Recognition of a TfoX N-terminal domain by a nanobody

A protein surface made largely of loops, with aromatic rings and methionines lying among charged side chains, poses a mixed chemical problem. A partner has to cover nonpolar groups while leaving polar ones with hydrogen bonds or access to water. The surface in this case belonged to a TfoX N-terminal domain-containing protein from Bacillaceae, and the binder was a nanobody (VHH).

Target sequence: MEGTIERFESLRTELINHYEATKGSIFGHKGLKVQGKVFVFYNEPNIVVKLKSDDVVRALKLNGAKNFDPMGGKPMREWVEIPYGDHQQWFEYSLKGMAYVKSLLKK

Starting nanobody: QVQLVETGGGLVQAGGSLRLSCAASGSTSRIAINGWFRQAPGKEREFVATIFAGSGTTYYADSVKGRFTISRDNGKNMVYLQMHSLKPEDTAIYYCAALVSSPRRGRGMNHYWGQGTQVTVSS

The two are predicted to dock like this:
Amino acid sequence: MEGTIERFESLRTELINHYEATKGSIFGHKGLKVQGKVFVFYNEPNIVVKLKSDDVVRALKLNGAKNFDPMGGKPMREWVEIPYGDHQQWFEYSLKGMAYVKSLLKK
Amino acid sequence: QVQLVETGGGLVQAGGSLRLSCAASGSTSRIAINGWFRQAPGKEREFVATIFAGSGTTYYADSVKGRFTISRDNGKNMVYLQMHSLKPEDTAIYYCAALVSSPRRGRGMNHYWGQGTQVTVSS
Repeated sequence: MEGTIERFESLRTELINHYEATKGSIFGHKGLKVQGKVFVFYNEPNIVVKLKSDDVVRALKLNGAKNFDPMGGKPMREWVEIPYGDHQQWFEYSLKGMAYVKSLLKK
Repeated sequence: QVQLVETGGGLVQAGGSLRLSCAASGSTSRIAINGWFRQAPGKEREFVATIFAGSGTTYYADSVKGRFTISRDNGKNMVYLQMHSLKPEDTAIYYCAALVSSPRRGRGMNHYWGQGTQVTVSS
């Protein structure tokens, strides 16, 4: 898994320094928050990101991407696990996740 | 919603072992992740261990890796923390936690916490 956490940390730094993200975690998994809510976290060797439905559909077309299923058989419809093989797409989807979660907080 | 009750805390000598239990009740079918956290006096609460409810995949803080084991009994709605090779720095209040998913669109995951159980490790 060489470089996987380093890729996530680079993305984390960029989103904190140049966007509205702040450091976060969820049950020991490193992540990012927008306005206090987690929108993406690292689940080695993948990221897990919260997306609106259109973006879920697009993300699931990425090779190896799947809905996050921590319960086993009850996949979470708005959370997509994106593997390291698609790491070039992690930043784009993290931005989409940040925008989505931000939009939920204003309602 | 979900209630969590920890038991099994107590006083133990360094090098000893202890098993913590966490009973979950209420709407337990949507528990996605169980975890243990701890808080020593004057410090922030810190992550100890996580277990995914479905796959049973576990994750541990570096400070406890190799010494602590989290496990889950789905049939009894119980989560355990088996602690071995205890050190004085493991002294803390230990909290059971659950992350519960919502089936509704736009809703996130909710954190539930127990009241905590004291573990004291003497030298």

All structures and binding effects described here were predicted by computation, not measured in a laboratory. Residues are numbered sequentially along each chain, without an antibody numbering scheme.

In the starting model, target Phe27 was surrounded by binder Ile33, Phe37, Phe47, Ala97, Leu99 and His111. Target Pro70 lay against the first two binding loops, CDR1 and CDR2, while the third, CDR3, reached target Lys50, Met76, Glu78 and Trp79. Each variant was made from and compared with the reference, meaning the best design up to that point.

(1) Under A32P, predicted binding to the target was far worse. Binder Ala32, in CDR1, had rested against target Pro70, and the variant could not be placed reliably on the target. Proline restricts the backbone and removes its amide hydrogen, so it may have distorted the loop.

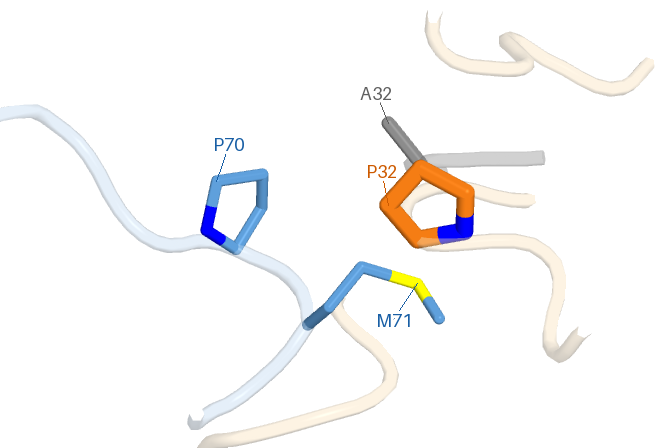
A32P beside target Pro70 and Met71, with the old side chain in gray, the new one in orange and target residues in blue. Throughout, dashed lines are the polar contacts of just the one model drawn; a bond that most other predictions lack is treated as absent in the text.

(2) In the N34L variant, interaction with the target was expected to be essentially unaffected. Asparagine and leucine alike only grazed target Phe27 from this CDR1 position. The hydrogen bond from binder Thr50 to that residue's backbone disappeared without an evident net cost. The starting design remained the reference.

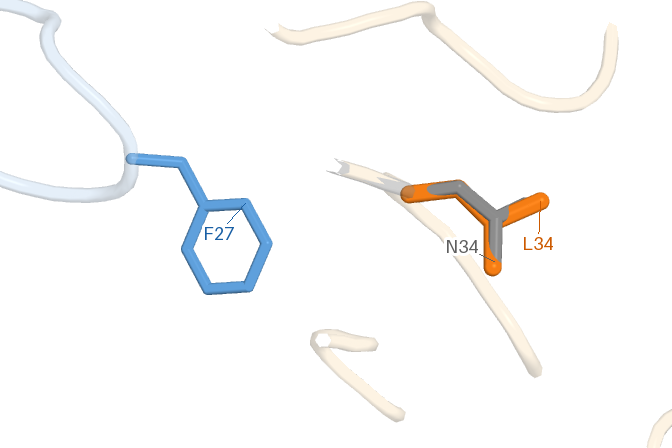
N34L and target Phe27.

(3) When I33M was introduced into the reference, modelled binding improved. Binder Ile33, in CDR1, had touched target Phe27; methionine kept that contact and also reached target His29 and Phe68. Its longer, unbranched chain probably fitted between these rings more fully, which outweighed any cost of losing the hydrogen bond from binder Thr50. I33M was carried forward.

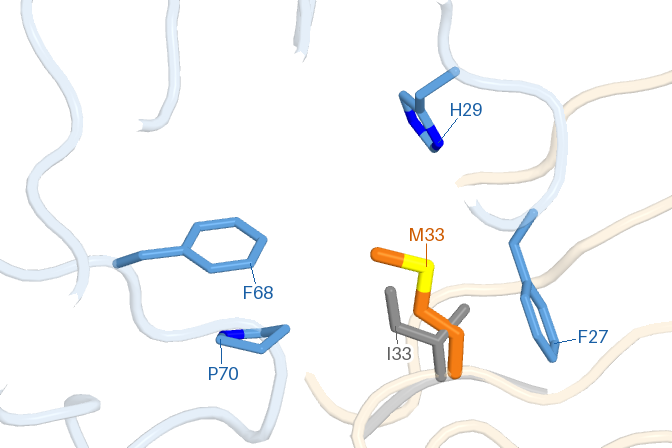
I33M among target Phe27, His29, Phe68 and Pro70.

(4) The mutation modelled here was G54S, and it appeared to impair binding severely. Serine preserved the backbone hydrogen bond from this CDR2 position to target Pro70 and added contact with target Met71. However, binder Arg30 lost its own contact with Met71, and binder Ser29 exchanged its backbone hydrogen bond to target Lys74 for another kind. Even a small side chain here may have shifted the seating of CDR1.

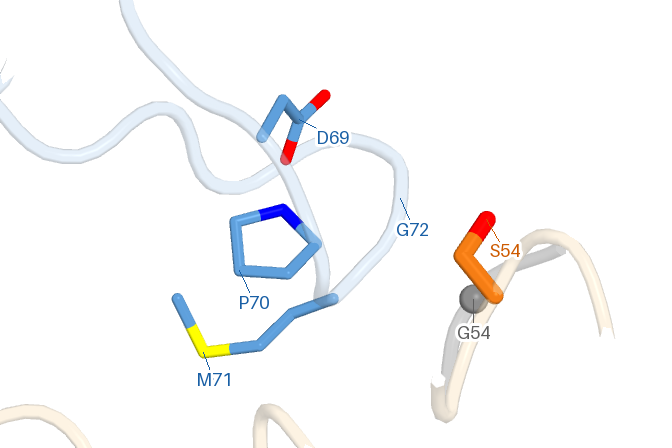
G54S beside target Asp69, Pro70, Met71 and Gly72.

(5) Under M109L, computed binding was about the same. Binder Met109, in CDR3, had lain against target Met76 and Trp79, and leucine retained both while also reaching target Ile26. The patch seemed to accept either nonpolar side chain, with no clear benefit from the added contact. The mutation was not retained.

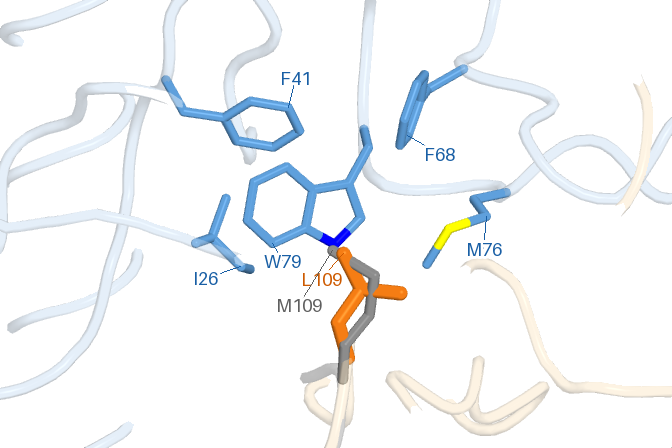
M109L with target Ile26, Phe41, Phe68, Met76 and Trp79.

(6) In the A32F variant, interaction was predicted to be strongly disfavoured. Phenylalanine kept alanine's contact with target Pro70 and added Met71, while binder Met109 gained target Ile26 and Phe41. The rest of CDR1 paid for it: Ser29 lost its backbone hydrogen bond to target Lys74, Arg30 left target Met71, and Met33 left target His29. Together with A32P, this suggested that position 32 needed a small residue with an ordinary backbone.

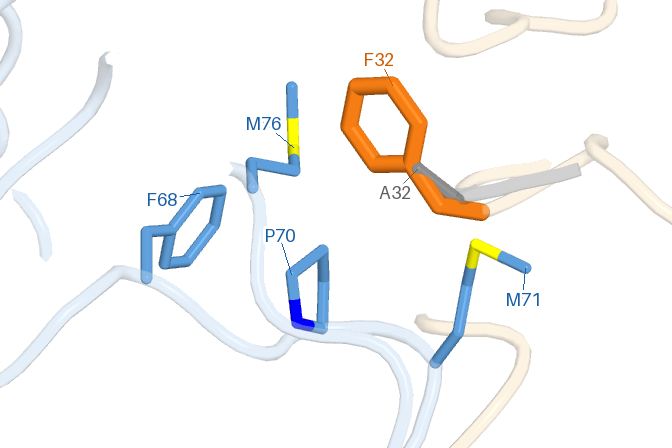
A32F near target Phe68, Pro70, Met71 and Met76.

(7) When M109L+N110D was introduced, predicted binding held steady. Leucine again took over methionine's contacts with target Met76 and Trp79, and neither asparagine nor aspartate at binder position 110 engaged the target consistently. Packing was lost between binder Arg30 and target Met71, and between binder Arg105 and target Glu78, so neither contact seemed essential. The reference was unchanged.

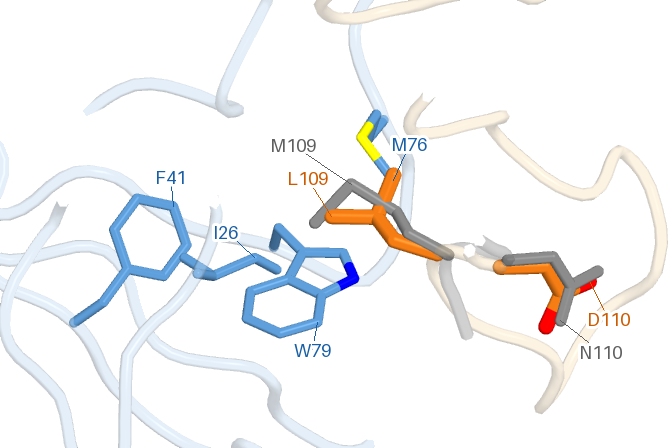
M109L+N110D with target Ile26, Phe41, Met76 and Trp79.

(8) Modelled next was S55D, which appeared to weaken binding greatly. Binder Ser55, in CDR2, had only brushed target Pro70, yet the aspartate variant yielded no dependable bound arrangement. So slight a contact did not explain the result, although the new charge may have altered the loop's conformation.

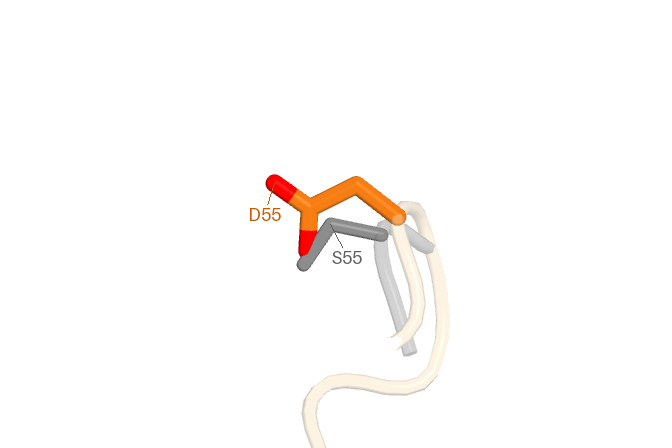
S55D, with no target residue close enough to be drawn.

(9) Under G106W, computed binding was worse. The backbone of binder Gly106, in CDR3, had formed a hydrogen bond to target Glu78. With tryptophan the bond went to target Lys50 instead, and binder Arg30 parted from target Met71. The large ring gained no packing of its own and may have opposed a loop shape that glycine allowed.

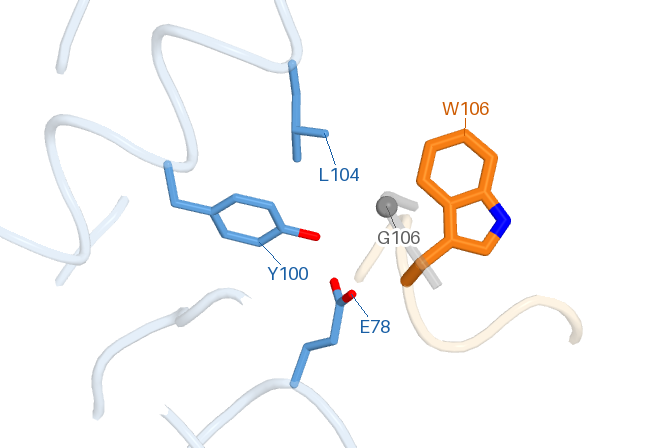
G106W near target Glu78, Tyr100 and Leu104.

(10) In the F52D+A97M variant, interaction was expected to be heavily disfavoured. Binder Phe52, in CDR2, had covered target His29, Phe68 and Pro70, and binder Ala97, in CDR3, had adjoined target Phe27. No convincing complex remained. Placing a charge against those rings and crowding Phe27 were both plausible causes, which the double mutation could not separate.

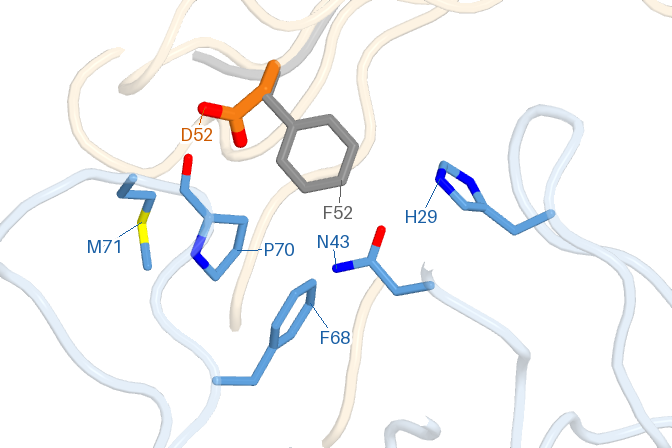
F52D, laid onto the earlier design's pose, with target His29, Asn43, Phe68, Pro70 and Met71.

(11) When L99N was introduced, modelled binding declined sharply. Binder Leu99, in CDR3, had spanned target Ile26 and Phe27, whereas asparagine touched only Phe27. Binder Met33 also lost target His29 and Phe68, although binder Phe52 gained target Asn43. A polar amide was probably a poor match for this nonpolar surface, and the disturbance seemed to spread to neighbouring packing.

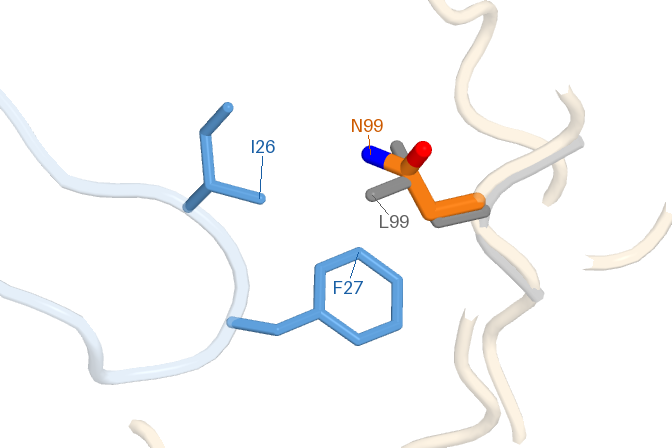
L99N beside target Ile26 and Phe27.

(12) The mutation modelled in this case was M33D, and it appeared to impair binding severely. The binder's methionine had bridged target Phe27, His29 and Phe68; with aspartate, the nanobody had no well-defined position on the target. Unlike isoleucine or methionine, a short carboxylate would probably have shed water at high cost and recovered little by packing.

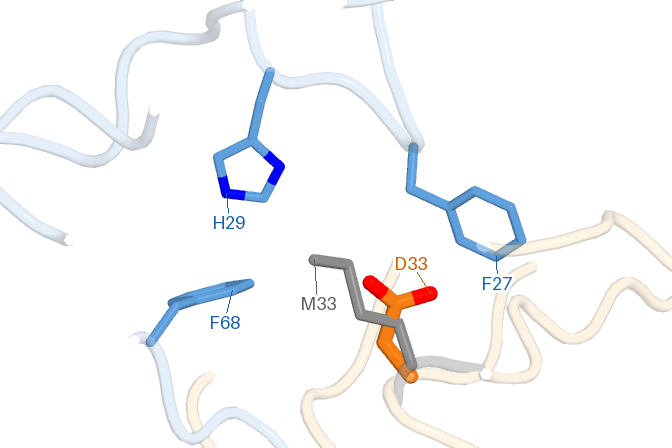
M33D, laid onto the earlier design's pose, among target Phe27, His29 and Phe68.

(13) Under T50F+S101I, predicted binding was far worse. Binder Thr50, in CDR2, had met target Phe27, and binder Ser101, in CDR3, had met target Met71 and Met76. The variant gave no trustworthy complex. Both mutations added bulk where the surfaces already touched, so crowding at either position could have been responsible.

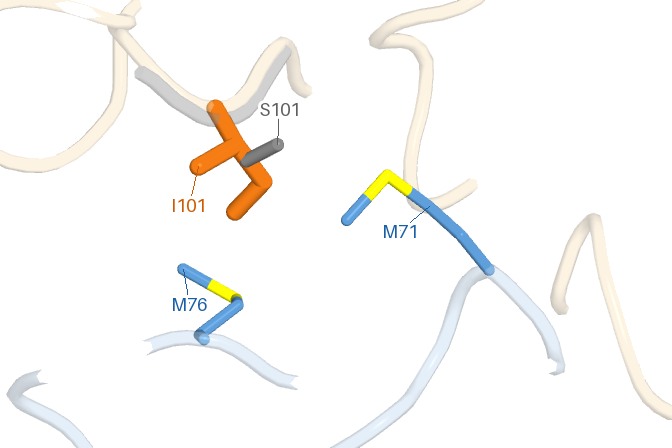
S101I, laid onto the earlier design's pose, beside target Met71 and Met76.

(14) In the T50V+Y59V variant, interaction was computed to be disfavoured. Binder Val50 touched target Phe27 as threonine had. Further along CDR2, Tyr59 had lain against target His29 and hydrogen-bonded to target Asn43, whereas valine scarcely reached His29 and offered no hydroxyl. These losses were a plausible explanation, but a cost from T50V could not be excluded.

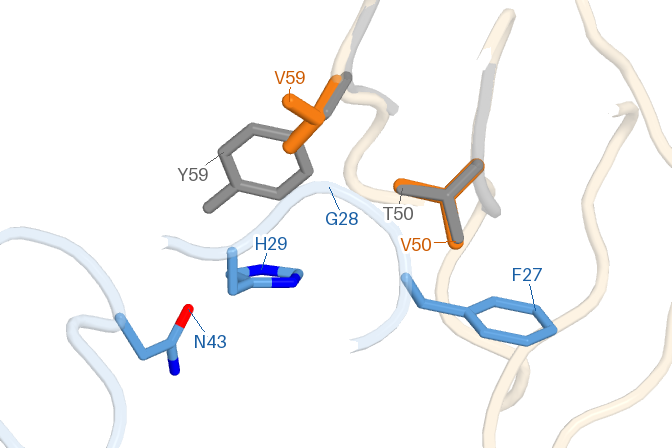
T50V+Y59V with target Phe27, Gly28, His29 and Asn43.

(15) When N34L+H111I was introduced, predicted binding improved. Binder position 34 still only skimmed target Phe27, while isoleucine replaced histidine against the same ring at CDR3 position 111. The contact partners were unchanged, so the gain may have come from a less polar enclosure. The earlier neutrality of N34L pointed toward H111I, though the two could have cooperated. Both joined I33M in the reference.

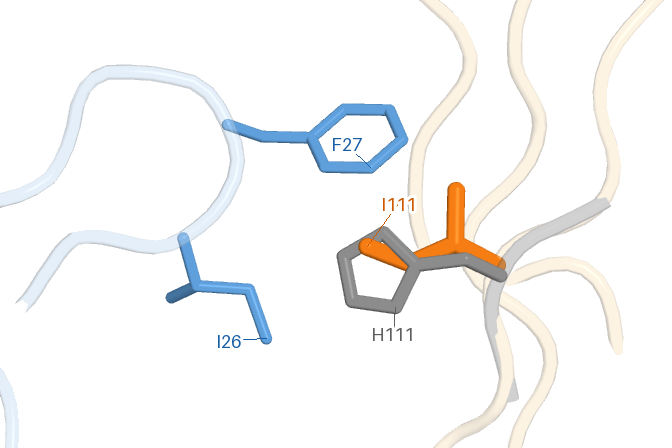
H111I beside target Ile26 and Phe27.

(16) The pair modelled here was T50V+P103W, and it appeared to impair binding. Binder position 50 stayed against target Phe27, and tryptophan at CDR3 position 103, like proline, made only glancing contact with target Arg77. The contacts did not account for the decline. T50V had now occurred in two unfavourable pairs, but the loss of proline's rigidity was also a possible cause.

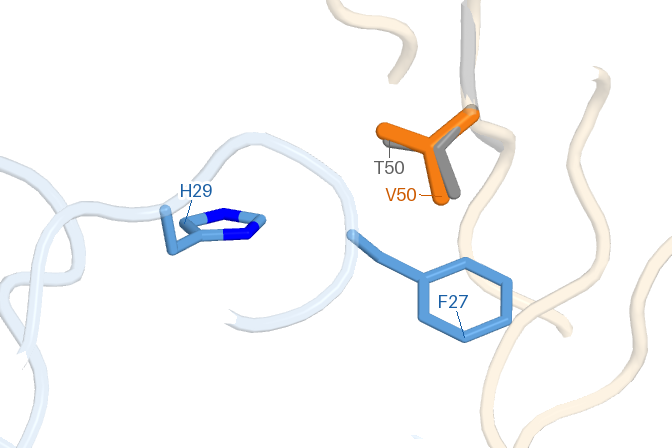
T50V near target Phe27 and His29.

(17) Under G108F, computed binding was better. Binder Gly108, in CDR3, had hardly reached target Lys50. Phenylalanine lay against target Lys37, Lys50, Val101, Leu104 and Leu105, and binder Gly106 gained a backbone hydrogen bond to target Tyr100. The ring apparently occupied an unused patch formed by nonpolar helix residues and the hydrocarbon stems of the lysines. G108F was carried forward.

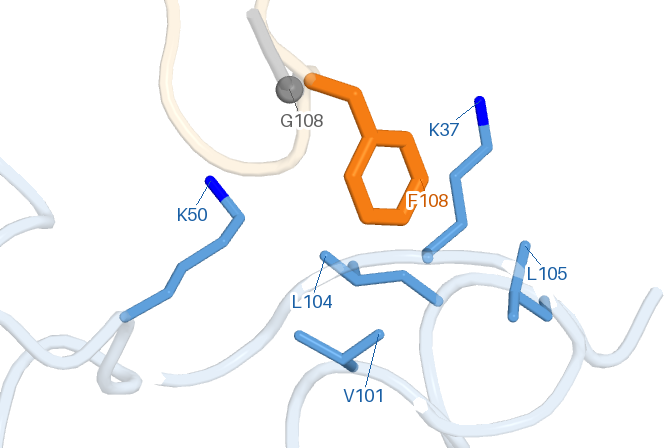
G108F with target Lys37, Lys50, Val101, Leu104 and Leu105.

(18) In the S29Y+A97I variant, interaction was predicted to be strongly disfavoured. Binder Ser29, in CDR1, had made a backbone hydrogen bond to target Lys74, and binder Ala97 had bordered target Phe27; the variant could not be positioned with confidence. As with the pair containing A97M, a larger residue may have crowded Phe27, but the tyrosine could equally have been the cause.

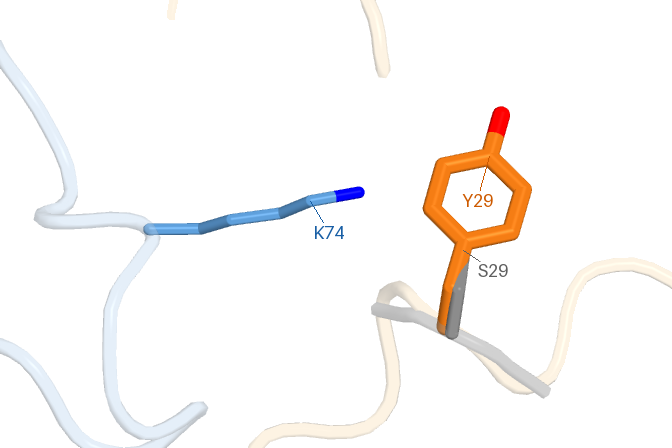
S29Y and target Lys74.

(19) When L99F was introduced, modelled binding declined steeply. Phenylalanine kept leucine's contacts with target Ile26 and Phe27, and binder Met33 gained Ile26, but binder Met109 lost target Trp79. The larger ring may have displaced part of CDR3. Taken with L99N, this implied that the position depended on shape as well as nonpolar character.

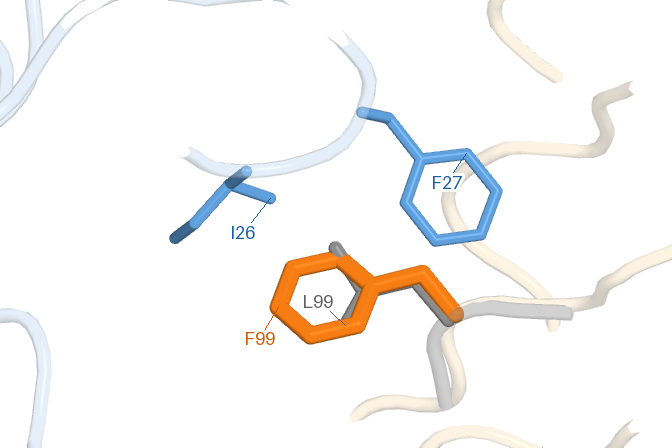
L99F beside target Ile26 and Phe27.

The best design overall was variant 17, which carried I33M+N34L+G108F+H111I. It was predicted to bind far better than the starting nanobody, and its interface was modelled with confidence.

Final nanobody: QVQLVETGGGLVQAGGSLRLSCAASGSTSRIAMLGWFRQAPGKEREFVATIFAGSGTTYYADSVKGRFTISRDNGKNMVYLQMHSLKPEDTAIYYCAALVSSPRRGRFMNIYWGQGTQVTVSS

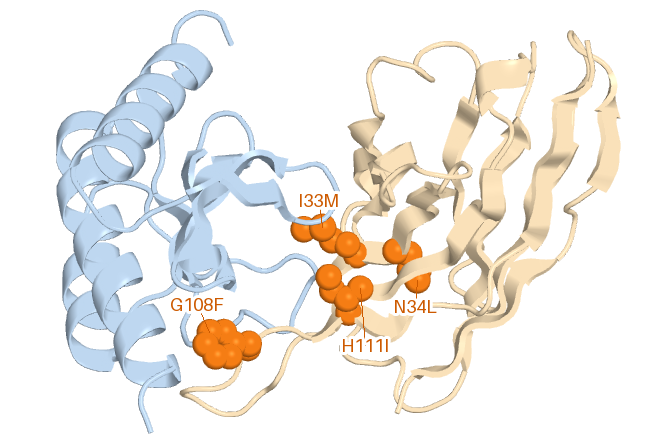
The whole final complex, with the target in pale blue, the binder in pale orange and the side chains of I33M+N34L+G108F+H111I as orange spheres.

The predictions favoured a binder that enclosed target Phe27 in a closely fitted, mostly nonpolar pocket, built from framework Phe37 and Phe47 together with Met33, Thr50, Ala97, Leu99 and Ile111. Within that pocket, they preferred a long, flexible nonpolar chain at position 33, leucine at 99 and probably an aliphatic residue at 111. Aromatic side chains extended the interface: binder Phe52 over target His29, Phe68 and Pro70, binder Tyr59 at target His29 and Asn43, and binder Phe108 against the target helix bearing Val101, Leu104 and Leu105. Either methionine or leucine served at binder position 109, opposite target Met76 and Trp79.

The predictions also favoured keeping binder Ala32, Gly54 and Gly106 small, where the loops approached the target closely or bonded through the backbone. They argued against aspartate at binder positions 33 and 55, proline at 32, and an amide or aromatic ring at 99. With less certainty, because the mutations came in pairs, they discouraged replacing binder Thr50, Phe52, Tyr59 or Pro103 and enlarging Ser29, Ala97 or Ser101. Added bulk was favoured where it reached uncovered target surface while leaving the existing packing in place.